# Fitting a nanobody to a polar, acidic site on a CRISPR-associated protein

A surface rich in polar and acidic side chains is a demanding place to bind. Those groups are comfortable in water, so a binder that covers them must replace their hydrogen bonds while making use of whatever hydrophobic surface lies between them. The target here, a CRISPR-associated protein from Clostridia, poses this problem to a nanobody. All structures and effects described below come from computer prediction rather than measurement.

Target sequence: MRQAFLLFSHQLTKSQQDELENKFKVDKIIYLPSDLQSIWSNVPPELPSIKDYLEEIFCWLKEHSKPNDIVLVQGEFGAVFLTANFCIKEGLVPIYSTTRRDVAETILDDETIQTKRNFIHVRFREFEKWD

Starting nanobody: QVQLQESGGGLVQAGGSLRLSCAVSGIIFAKMPFYWYRQAPGKQRELVAIIGSGGKAIYADSAKGRFTISRDNTKNTVYLQMDNLKPEDTAVYYCNAARGRRHYWGQGTQVTVSS

The two are predicted to dock like this:
Amino acid sequence: MRQAFLLFSHQLTKSQQDELENKFKVDKIIYLPSDLQSIWSNVPPELPSIKDYLEEIFCWLKEHSKPNDIVLVQGEFGAVFLTANFCIKEGLVPIYSTTRRDVAETILDDETIQTKRNFIHVRFREFEKWD
Amino acid sequence: QVQLQESGGGLVQAGGSLRLSCAVSGIIFAKMPFYWYRQAPGKQRELVAIIGSGGKAIYADSAKGRFTISRDNTKNTVYLQMDNLKPEDTAVYYCNAARGRRHYWGQGTQVTVSS
């Protein structure tokens, strides 16, 4: 039985769920409890260090995960890096969503340019170590 | 409705102490982290302290060693004990909670530290 833990601020789409189940052989998808979700989604930019801030999430992962479990790590840059490193050290498999940016430009009646950016999920990719 | 109500502000001499309170309703208090922010006139709002659902406290550099954040789950209240106050601590202090990506703010309480 392989679990996937979601450190993620959105709900999975159907295609993302299918990818976890079919490609990553995930049997159970687990979202963060509400208190930990709030911590993950709201990393304060004023903190010079976030290890203490994220500690409760790491303890929770250690308690509920097994080696080879999947962790979807998507969020604030520093939190993602620290968490991916934690996952690798603990024998967990950190992944992230790759996206394709789709940009449309519209010229308005006053000749200004309006730009719209859409991000479309392409695949989950494992974080890699440099060896 | 989620509501945050700060109290305990006022005028105090430099070196003095104040205890701020934040009464919380409309959410499951025990499951939430809480934040104290402050804003001086003409300045950006800045973080002061954080308390996690398990009671772990984290402080901004300006607050370390002088301020203590705490919570009382039986009274649904978050506290900020402020000791050795300085004129630089003069600001409106705000209590904040987040549920997912949604933020809830109180109306604030004024703290004024005279020299």
């Amino acid at each position: 039985m392989r679990q996937a833990f979601l450190l993620f601020s959105h709900q999975l789409t159907k295609s993302q769920q299918d990818e976890l189940e079919n490609k990553f052989k995930v049997d159970k998808i687990i979202y963060l409890p509400s208190d930990l979700q709030s911590i993950w989604s709201n990393v304060p930019p004023e903190l010079p260090s976030i290890k203490d801030y994220l500690e409760e999430i790491f303890c929770w992962l250690k308690e509920h995960s097994k080696p080879n479990d999947i962790v979807l790590v998507q969020g604030e840059f520093g939190a993602v890096f620290l968490t991916a490193n934690f996952c690798i050290k603990e024998g967990l498999v950190p992944i992230y969503s790759t996206t394709r940016r789709d940009v449309a430009e519209t010229i308005l009646d006053d000749e200004t340019i309006q730009t719209k950016r859409n991000f479309i999920h392409v695949r989950f990719r494992e974080f890699e170590k440099w060896d | 409705q989620v509501q945050l109500q700060e109290s305990g502000g006022g005028l105090v001499q430099a070196g003095g102490s104040l205890r701020l309170s934040c009464a919380v309703s409309g959410i499951i208090f025990a499951k939430m982290p809480f934040y104290w922010y402050r804003q001086a006139p003409g300045k950006q709002r800045e973080l002061v302290a954080i308390i996690g659902s398990g009671g772990k406290a984290i402080y901004a550099d300006s607050a370390k060693g002088r301020f203590t954040i705490s919570r009382d789950n039986t009274k649904n209240t978050v506290y900020l004990q402020m000791d050795n106050l300085k004129p630089e601590d003069t600001a409106v202090y705000y209590c904040n909670a987040a549920r997912g990506r949604r933020h809830y703010w109180g109306q604030g309480t004024q703290v004024t530290v005279s020299s």

Residues are numbered sequentially along each chain, without an antibody numbering scheme. The target offers a mostly polar helix bearing S34, D35, Q37, S38, I39 and S41, and an acidic helix bearing D52, Y53, E55 and E56. Its loops add N42, P44, E46 and L47, with S9 and H10 at the edge. Mutations are always in the binder, and each variant is compared with the parent sequence, the best design up to that point.

## CDR1, CDR3 and the polar helix

P33N+R101G changes two loops. In CDR1, P33 rests against the target's S38 and I39, while R101 in CDR3 only grazes the target's S9, H10, S41 and N42.

When it comes to this pair, predicted binding gets worse. The variant has no reliable pose, so its contacts cannot be read. Both mutations free the backbone, which may loosen the loops, but their effects cannot be separated.

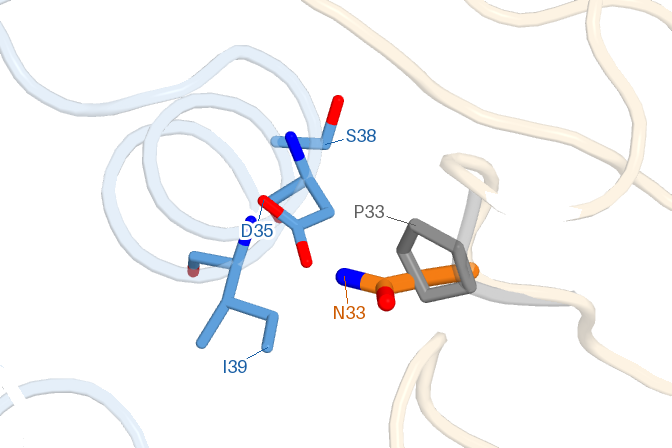
P33N laid onto the parent's pose near target D35, S38 and I39, with the old side chain gray, the new one orange and the target's residues blue. Each close-up shows one of several predicted models, with close polar atoms joined by dashes; the text counts only contacts that most of the models share.

In K31R+H103N, the binder's K31 lies lightly against the target's S34 and D35. Its H103 packs against the target's N42 and hydrogen-bonds to it.

Computationally, this variant binds less favorably than the parent sequence. Its placement is uncertain. The shorter asparagine may fail to reach N42, although the bulkier arginine could also be responsible.

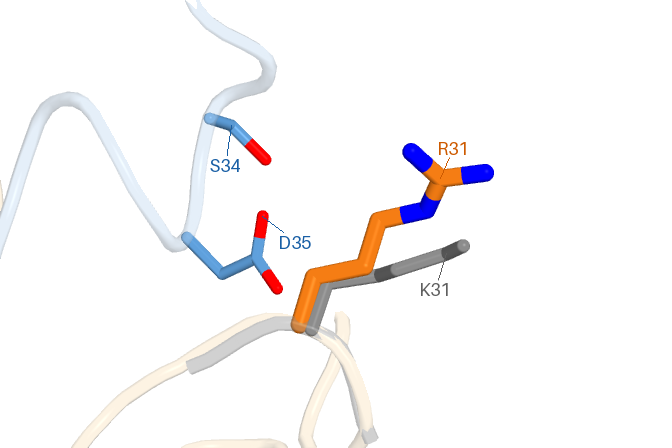
K31R laid onto the parent's pose beside target S34 and D35.

P33Q alters only the binder proline that sits on the target's S38 and I39.

Here the predicted binding is weaker than that of the parent sequence. No dependable pose emerges. Proline is compact and restrains the backbone, and a longer, flexible glutamine probably supplies neither the fit nor the stiffness.

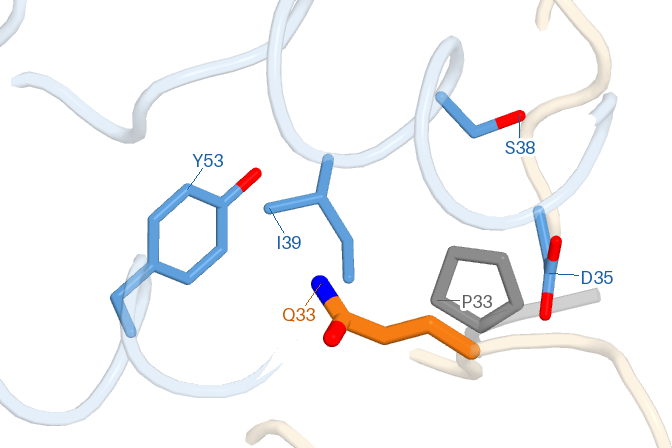
P33Q with target D35, S38, I39 and Y53.

R101P replaces the CDR3 arginine that brushes the target's S9, H10, S41 and N42.

The computed verdict is neutral. The proline makes no lasting contact, and the binder's K56 stops packing on the target's D52. The arginine seems to contribute little at this stage, and the parent sequence stays.

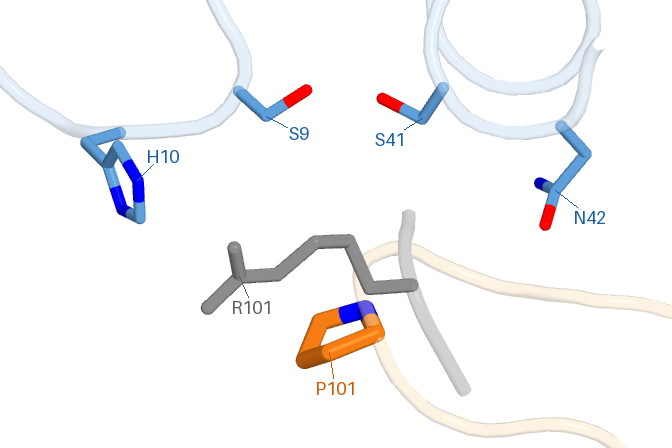
R101P with target S9, H10, S41 and N42.

M32I+I50P pairs a CDR1 mutation with one in CDR2. The binder's M32 has only slight contact with the target's S38, whereas I50 lies against the target's L47 and Y53.

These mutations are expected to lower affinity. The model cannot place the variant with confidence. Proline removes a backbone hydrogen-bond donor and may distort the strand that presents this hydrophobic contact, though M32I is not cleared of blame.

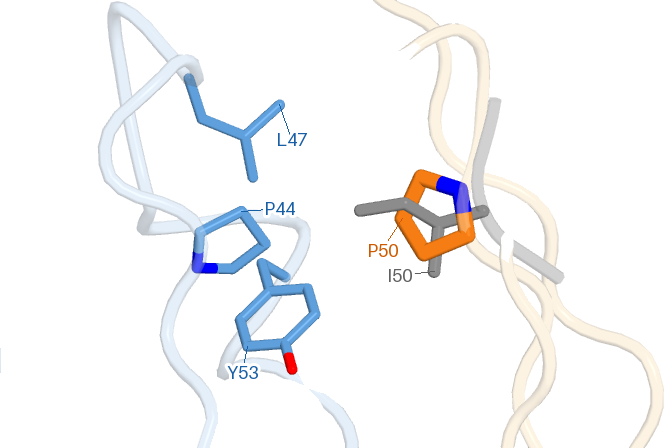
I50P with target P44, L47 and Y53.

In K31N+G100H, the binder gives up K31, at the fringe of the target's S34 and D35, and G100, whose backbone hydrogen-bonds to the target's N42.

This binder is a weaker predicted hit than the parent sequence. With no trustworthy pose, contacts offer no explanation, and either mutation could be the cause.

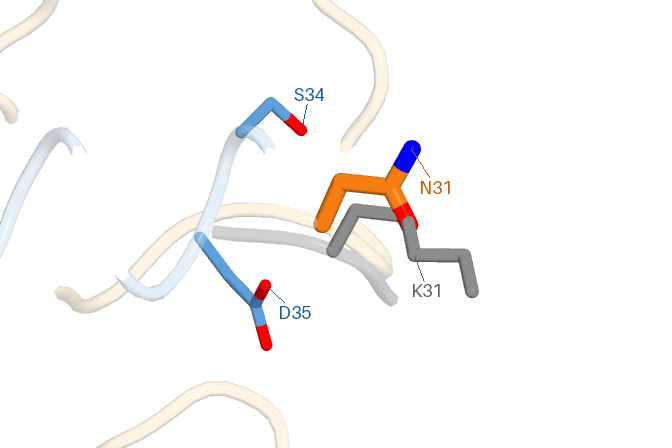
K31N beside target S34 and D35.

M32D+G100K introduces two charges. They replace the binder's M32, which skims the target's S38, and G100, with its backbone bond to the target's N42.

With this combination, modelled binding gets worse. The pose is again unresolved. A carboxylate in place of hydrophobic methionine might unsettle CDR1, but this variant says little about either mutation alone.

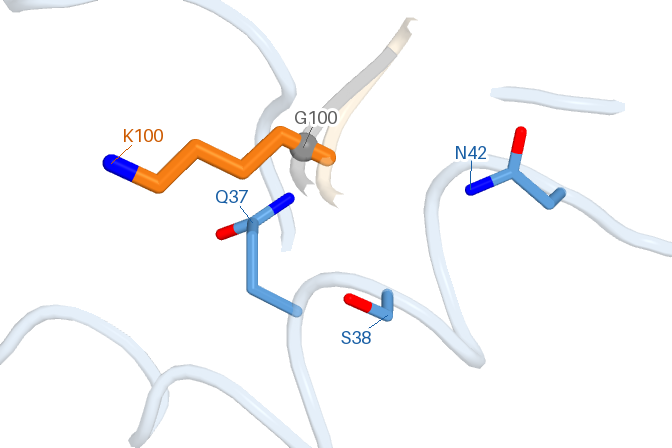
G100K with target Q37, S38 and N42.

## CDR2 and the two ends of CDR3

K56D reverses a charge in CDR2. The binder's K56 packs on the target's D52 and forms a salt bridge with its E55.

In the computation, the variant compares unfavorably with the parent sequence. It finds no convincing pose. Aspartate cannot make that salt bridge and is probably repelled by the acidic helix.

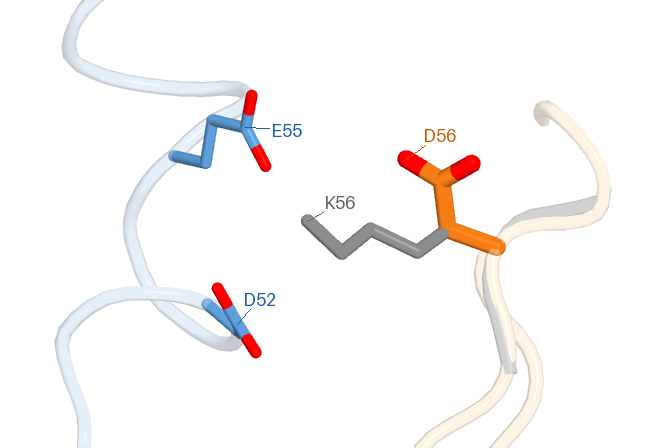
K56D laid onto the parent's pose next to target D52 and E55.

G52F+H103Q places an aromatic ring at the binder's G52, which has no stable contact. It also replaces H103, which packs on and hydrogen-bonds to the target's N42.

This variant's predicted binding is stronger than that of the parent sequence. F52 settles against the target's I39 and Y53, and Q103 keeps the bond to N42. The binder's Y35 gains packing on the target's N42 and Y53, and K56 bonds to the backbone of the target's D52, while some packing by the binder's I50, S53 and K56 is lost.

The ring plausibly covers hydrophobic surface that glycine leaves bare, although the gain belongs to the pair. Both mutations are carried forward.

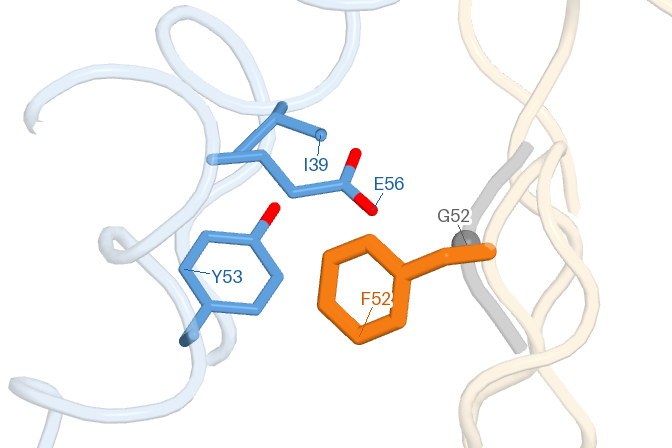
G52F with target I39, Y53 and E56.

N96L+G100K changes two CDR3 residues. In the current parent sequence, N96 hydrogen-bonds to the target's N42, and G100 only just reaches the target's S41.

The predicted verdict is a gain. L96 has no steady contact, but the backbone of K100 bonds to N42. The binder's Y37 now packs on and hydrogen-bonds to the target's E46, and I50 regains the target's L47. The binder's Y35 and L47 lose some packing.

Such scattered changes suggest that the nanobody reseats itself. G100K also appears in the unfavorable M32D variant, so its companion mutation or the background evidently matters. N96L and G100K join the parent sequence.

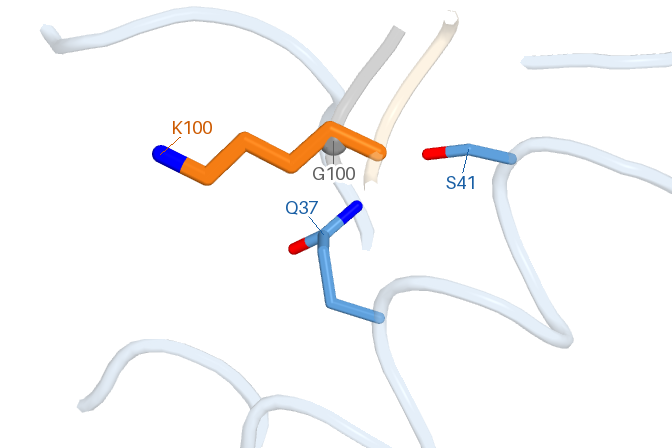
G100K with target Q37 and S41.

## Around I39 and the acidic helix

F52L+K56Y alters two CDR2 contacts. The binder's F52 lies on the target's I39, Y53 and E56, while K56 bonds to the backbone of the target's D52 and pairs with E55.

The combination is expected to reduce affinity. L52 still meets I39 and Y53 but no longer E56. Y56 packs on and hydrogen-bonds to D52, without any salt bridge. The smaller side chain at 52, the missing charge at 56, or both may account for the loss.

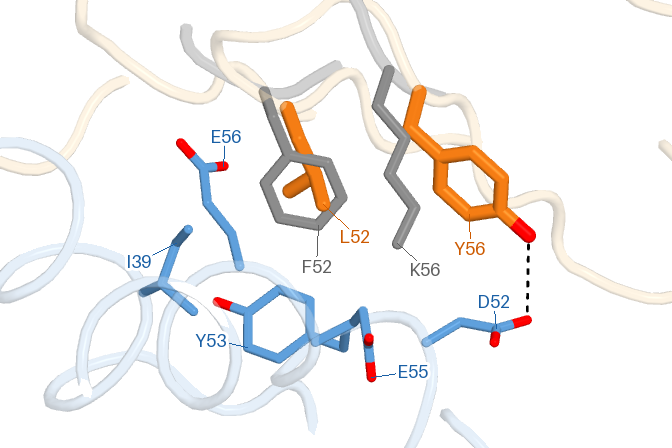
F52L+K56Y with target I39, D52, Y53, E55 and E56.

P33F puts a large ring in place of the binder's P33, which now packs only on the target's S38.

This binder is a far weaker predicted hit than the parent sequence. F33 touches both S38 and I39, and several polar contacts appear elsewhere. However, the binder's Y35 loses its hydrogen bond to the target's Y53, and A98 loses its backbone bond to S38.

The ring probably pushes its neighbors out of register. Taken with P33Q, this suggests that the position needs proline's small, rigid shape, and that extra contacts need not mean a better fit.

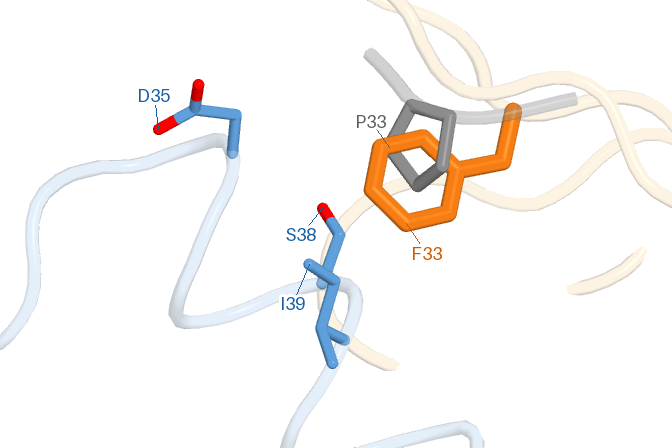
P33F with target D35, S38 and I39.

K56R keeps the charge of the binder lysine that pairs with the target's E55 and bonds to the backbone of D52.

With this mutation, predicted binding gets better. R56 retains the backbone bond, packs on E55 and forms salt bridges with the target's D52, E55 and E56, although the binder's I50 slips off the target's L47. Arginine's broad guanidinium group can address several carboxylates at once, which likely explains its advantage over lysine. K56R is carried forward.

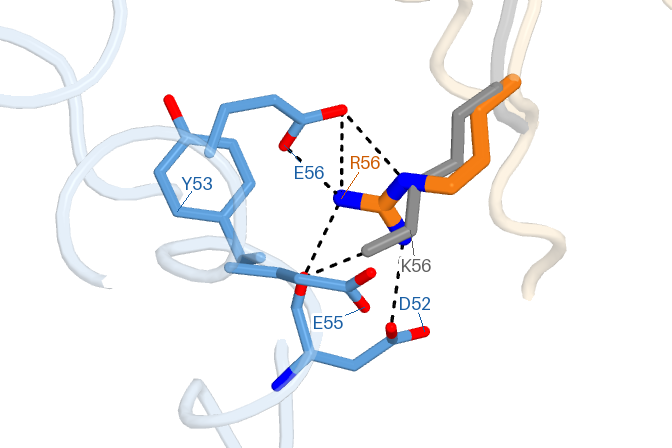
K56R with target D52, Y53, E55 and E56.

R56Y substitutes a neutral aromatic for the binder arginine that engages the target's D52, E55 and E56.

Computationally, this variant binds far less favorably than the parent sequence. Y56 scarcely reaches D52, and the salt bridges vanish. New contacts from the binder's L47 to the target's P44, and from R101 to the target's H10, do not compensate. Every variant at position 56 is consistent with a need for positive charge.

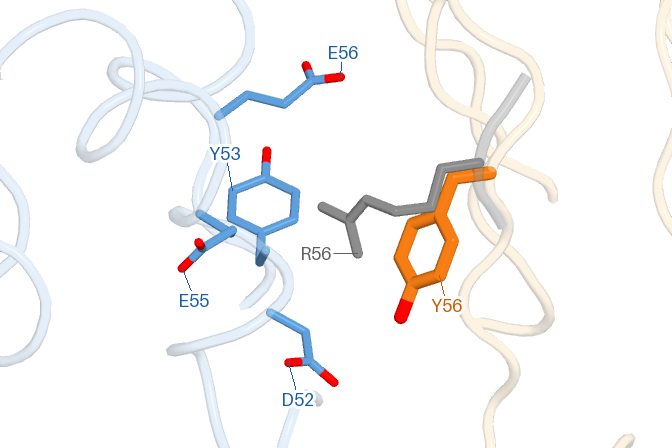
R56Y with target D52, Y53, E55 and E56.

## CDR3 and the rim of the site

In I58L+R101N, the binder's I58 rests on the target's D52 and Y53, and R101 now packs on the target's S9 and H10.

The predicted binding is on par with that of the parent sequence. L58 keeps the same packing partners and N101 hydrogen-bonds to S9, while the binder's R56 loses its salt bridge to D52. Leucine appears to be an adequate substitute for isoleucine, but neither mutation is kept.

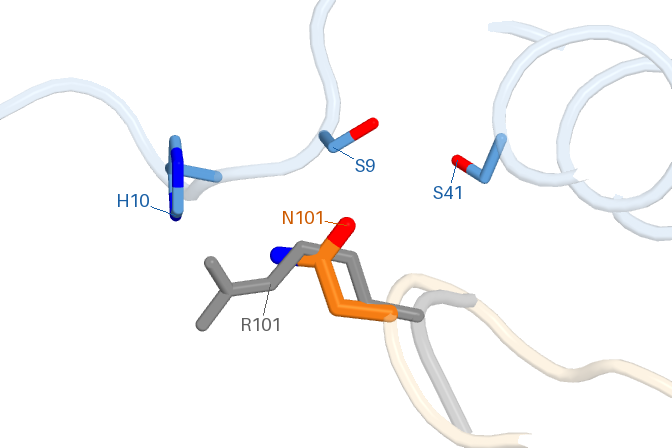
R101N with target S9, H10 and S41.

R101N alone replaces the binder arginine lying against the target's S9 and H10.

The modelled verdict is neutral. N101 again bonds to S9, apparently an even trade for the packing. This also implies that I58L has little effect in the preceding variant. The parent sequence is unchanged.

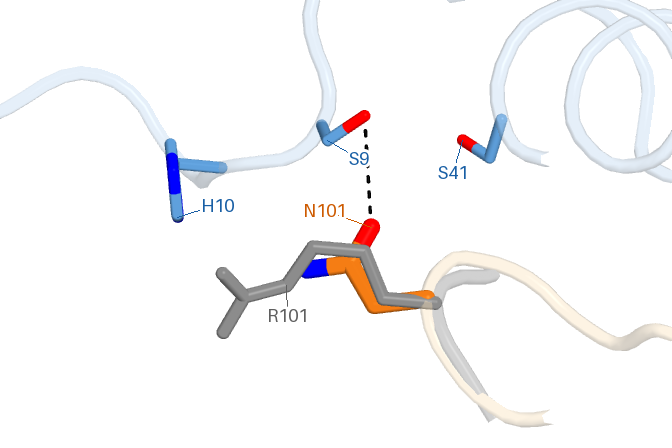
R101N as a single mutation, with target S9, H10 and S41.

R99Y+R102D exchanges two CDR3 arginines. R99 makes only glancing contact with the target's S38, and R102 has no consistent partner.

The pair is expected to raise affinity. Y99 packs on the target's S34, and D102 lightly touches N42. The binder's K100 adds packing on the target's Q37 and a backbone bond to S38, and I50 returns to the target's L47.

Replacing two poorly engaged positive charges may let the loop lie closer to the helix, though neither mutation can claim the credit alone. Both enter the parent sequence.

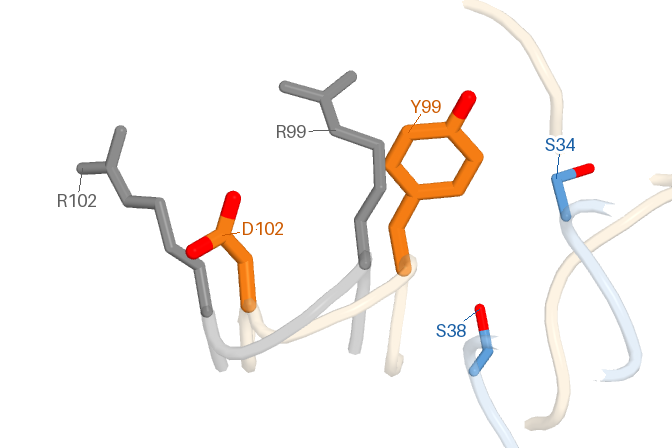
R99Y with target S34 and S38.

K100G+R101D removes two neighboring positive charges. The binder's K100 packs on the target's Q37 and bonds through its backbone to S38 and N42, while R101 packs on the target's S9 and bonds to H10.

This binder is a weaker predicted hit than the parent sequence. G100 keeps only the bond to N42, D101 bonds to the target's S9 and S41, and the binder's Q103 loses its bond to N42. Because position 101 tolerates proline and asparagine, losing the lysine is a plausible cause, but aspartate may carry its own cost. Neither mutation is kept.

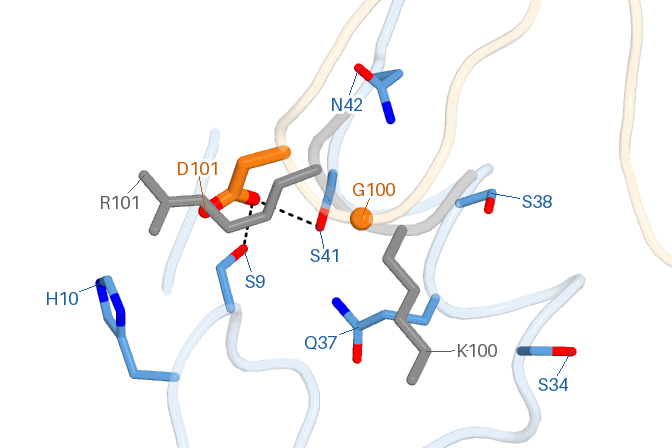
K100G+R101D with target S9, H10, S34, Q37, S38, S41 and N42.

## What the target asks of a binder

The best design carries G52F+K56R+N96L+R99Y+G100K+R102D+H103Q. It is predicted to bind far better than the starting nanobody, with a confidently modelled interface.

Final sequence: QVQLQESGGGLVQAGGSLRLSCAVSGIIFAKMPFYWYRQAPGKQRELVAIIFSGGRAIYADSAKGRFTISRDNTKNTVYLQMDNLKPEDTAVYYCLAAYKRDQYWGQGTQVTVSS

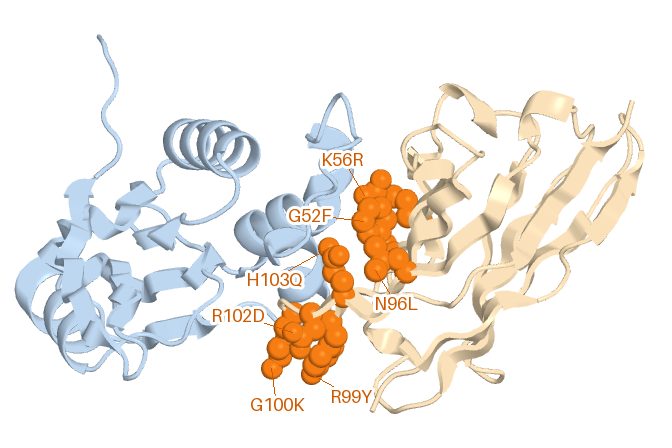
The final complex, with the target pale blue, the binder pale orange and side chains that differ from the start as orange spheres.

The predictions favor positive charge at binder position 56, with arginine the best residue tried against the target's D52, E55 and E56. Beside it, they favor a hydrophobic cover for the target's Y53 and its neighbors, supplied by the binder's I50, F52 and I58, with leucine tolerated at 58. Hydrogen bonds frame this patch: binder Y35 to target Y53, binder Y37 to target E46, and binder S53 to target D35.

Along the polar helix, they favor a compact proline at binder position 33 and a close-lying CDR3. The backbones of A98 and K100 bond to the target's S38, K100 and Q103 bond to N42, and Y99 rests on S34. Position 101, at the rim, is more forgiving.

The predictions argue against an acidic or neutral aromatic residue at binder position 56, and against larger side chains at 33. Proline at 50 and glycine at 100 also deserve caution, although that evidence comes only from paired mutations.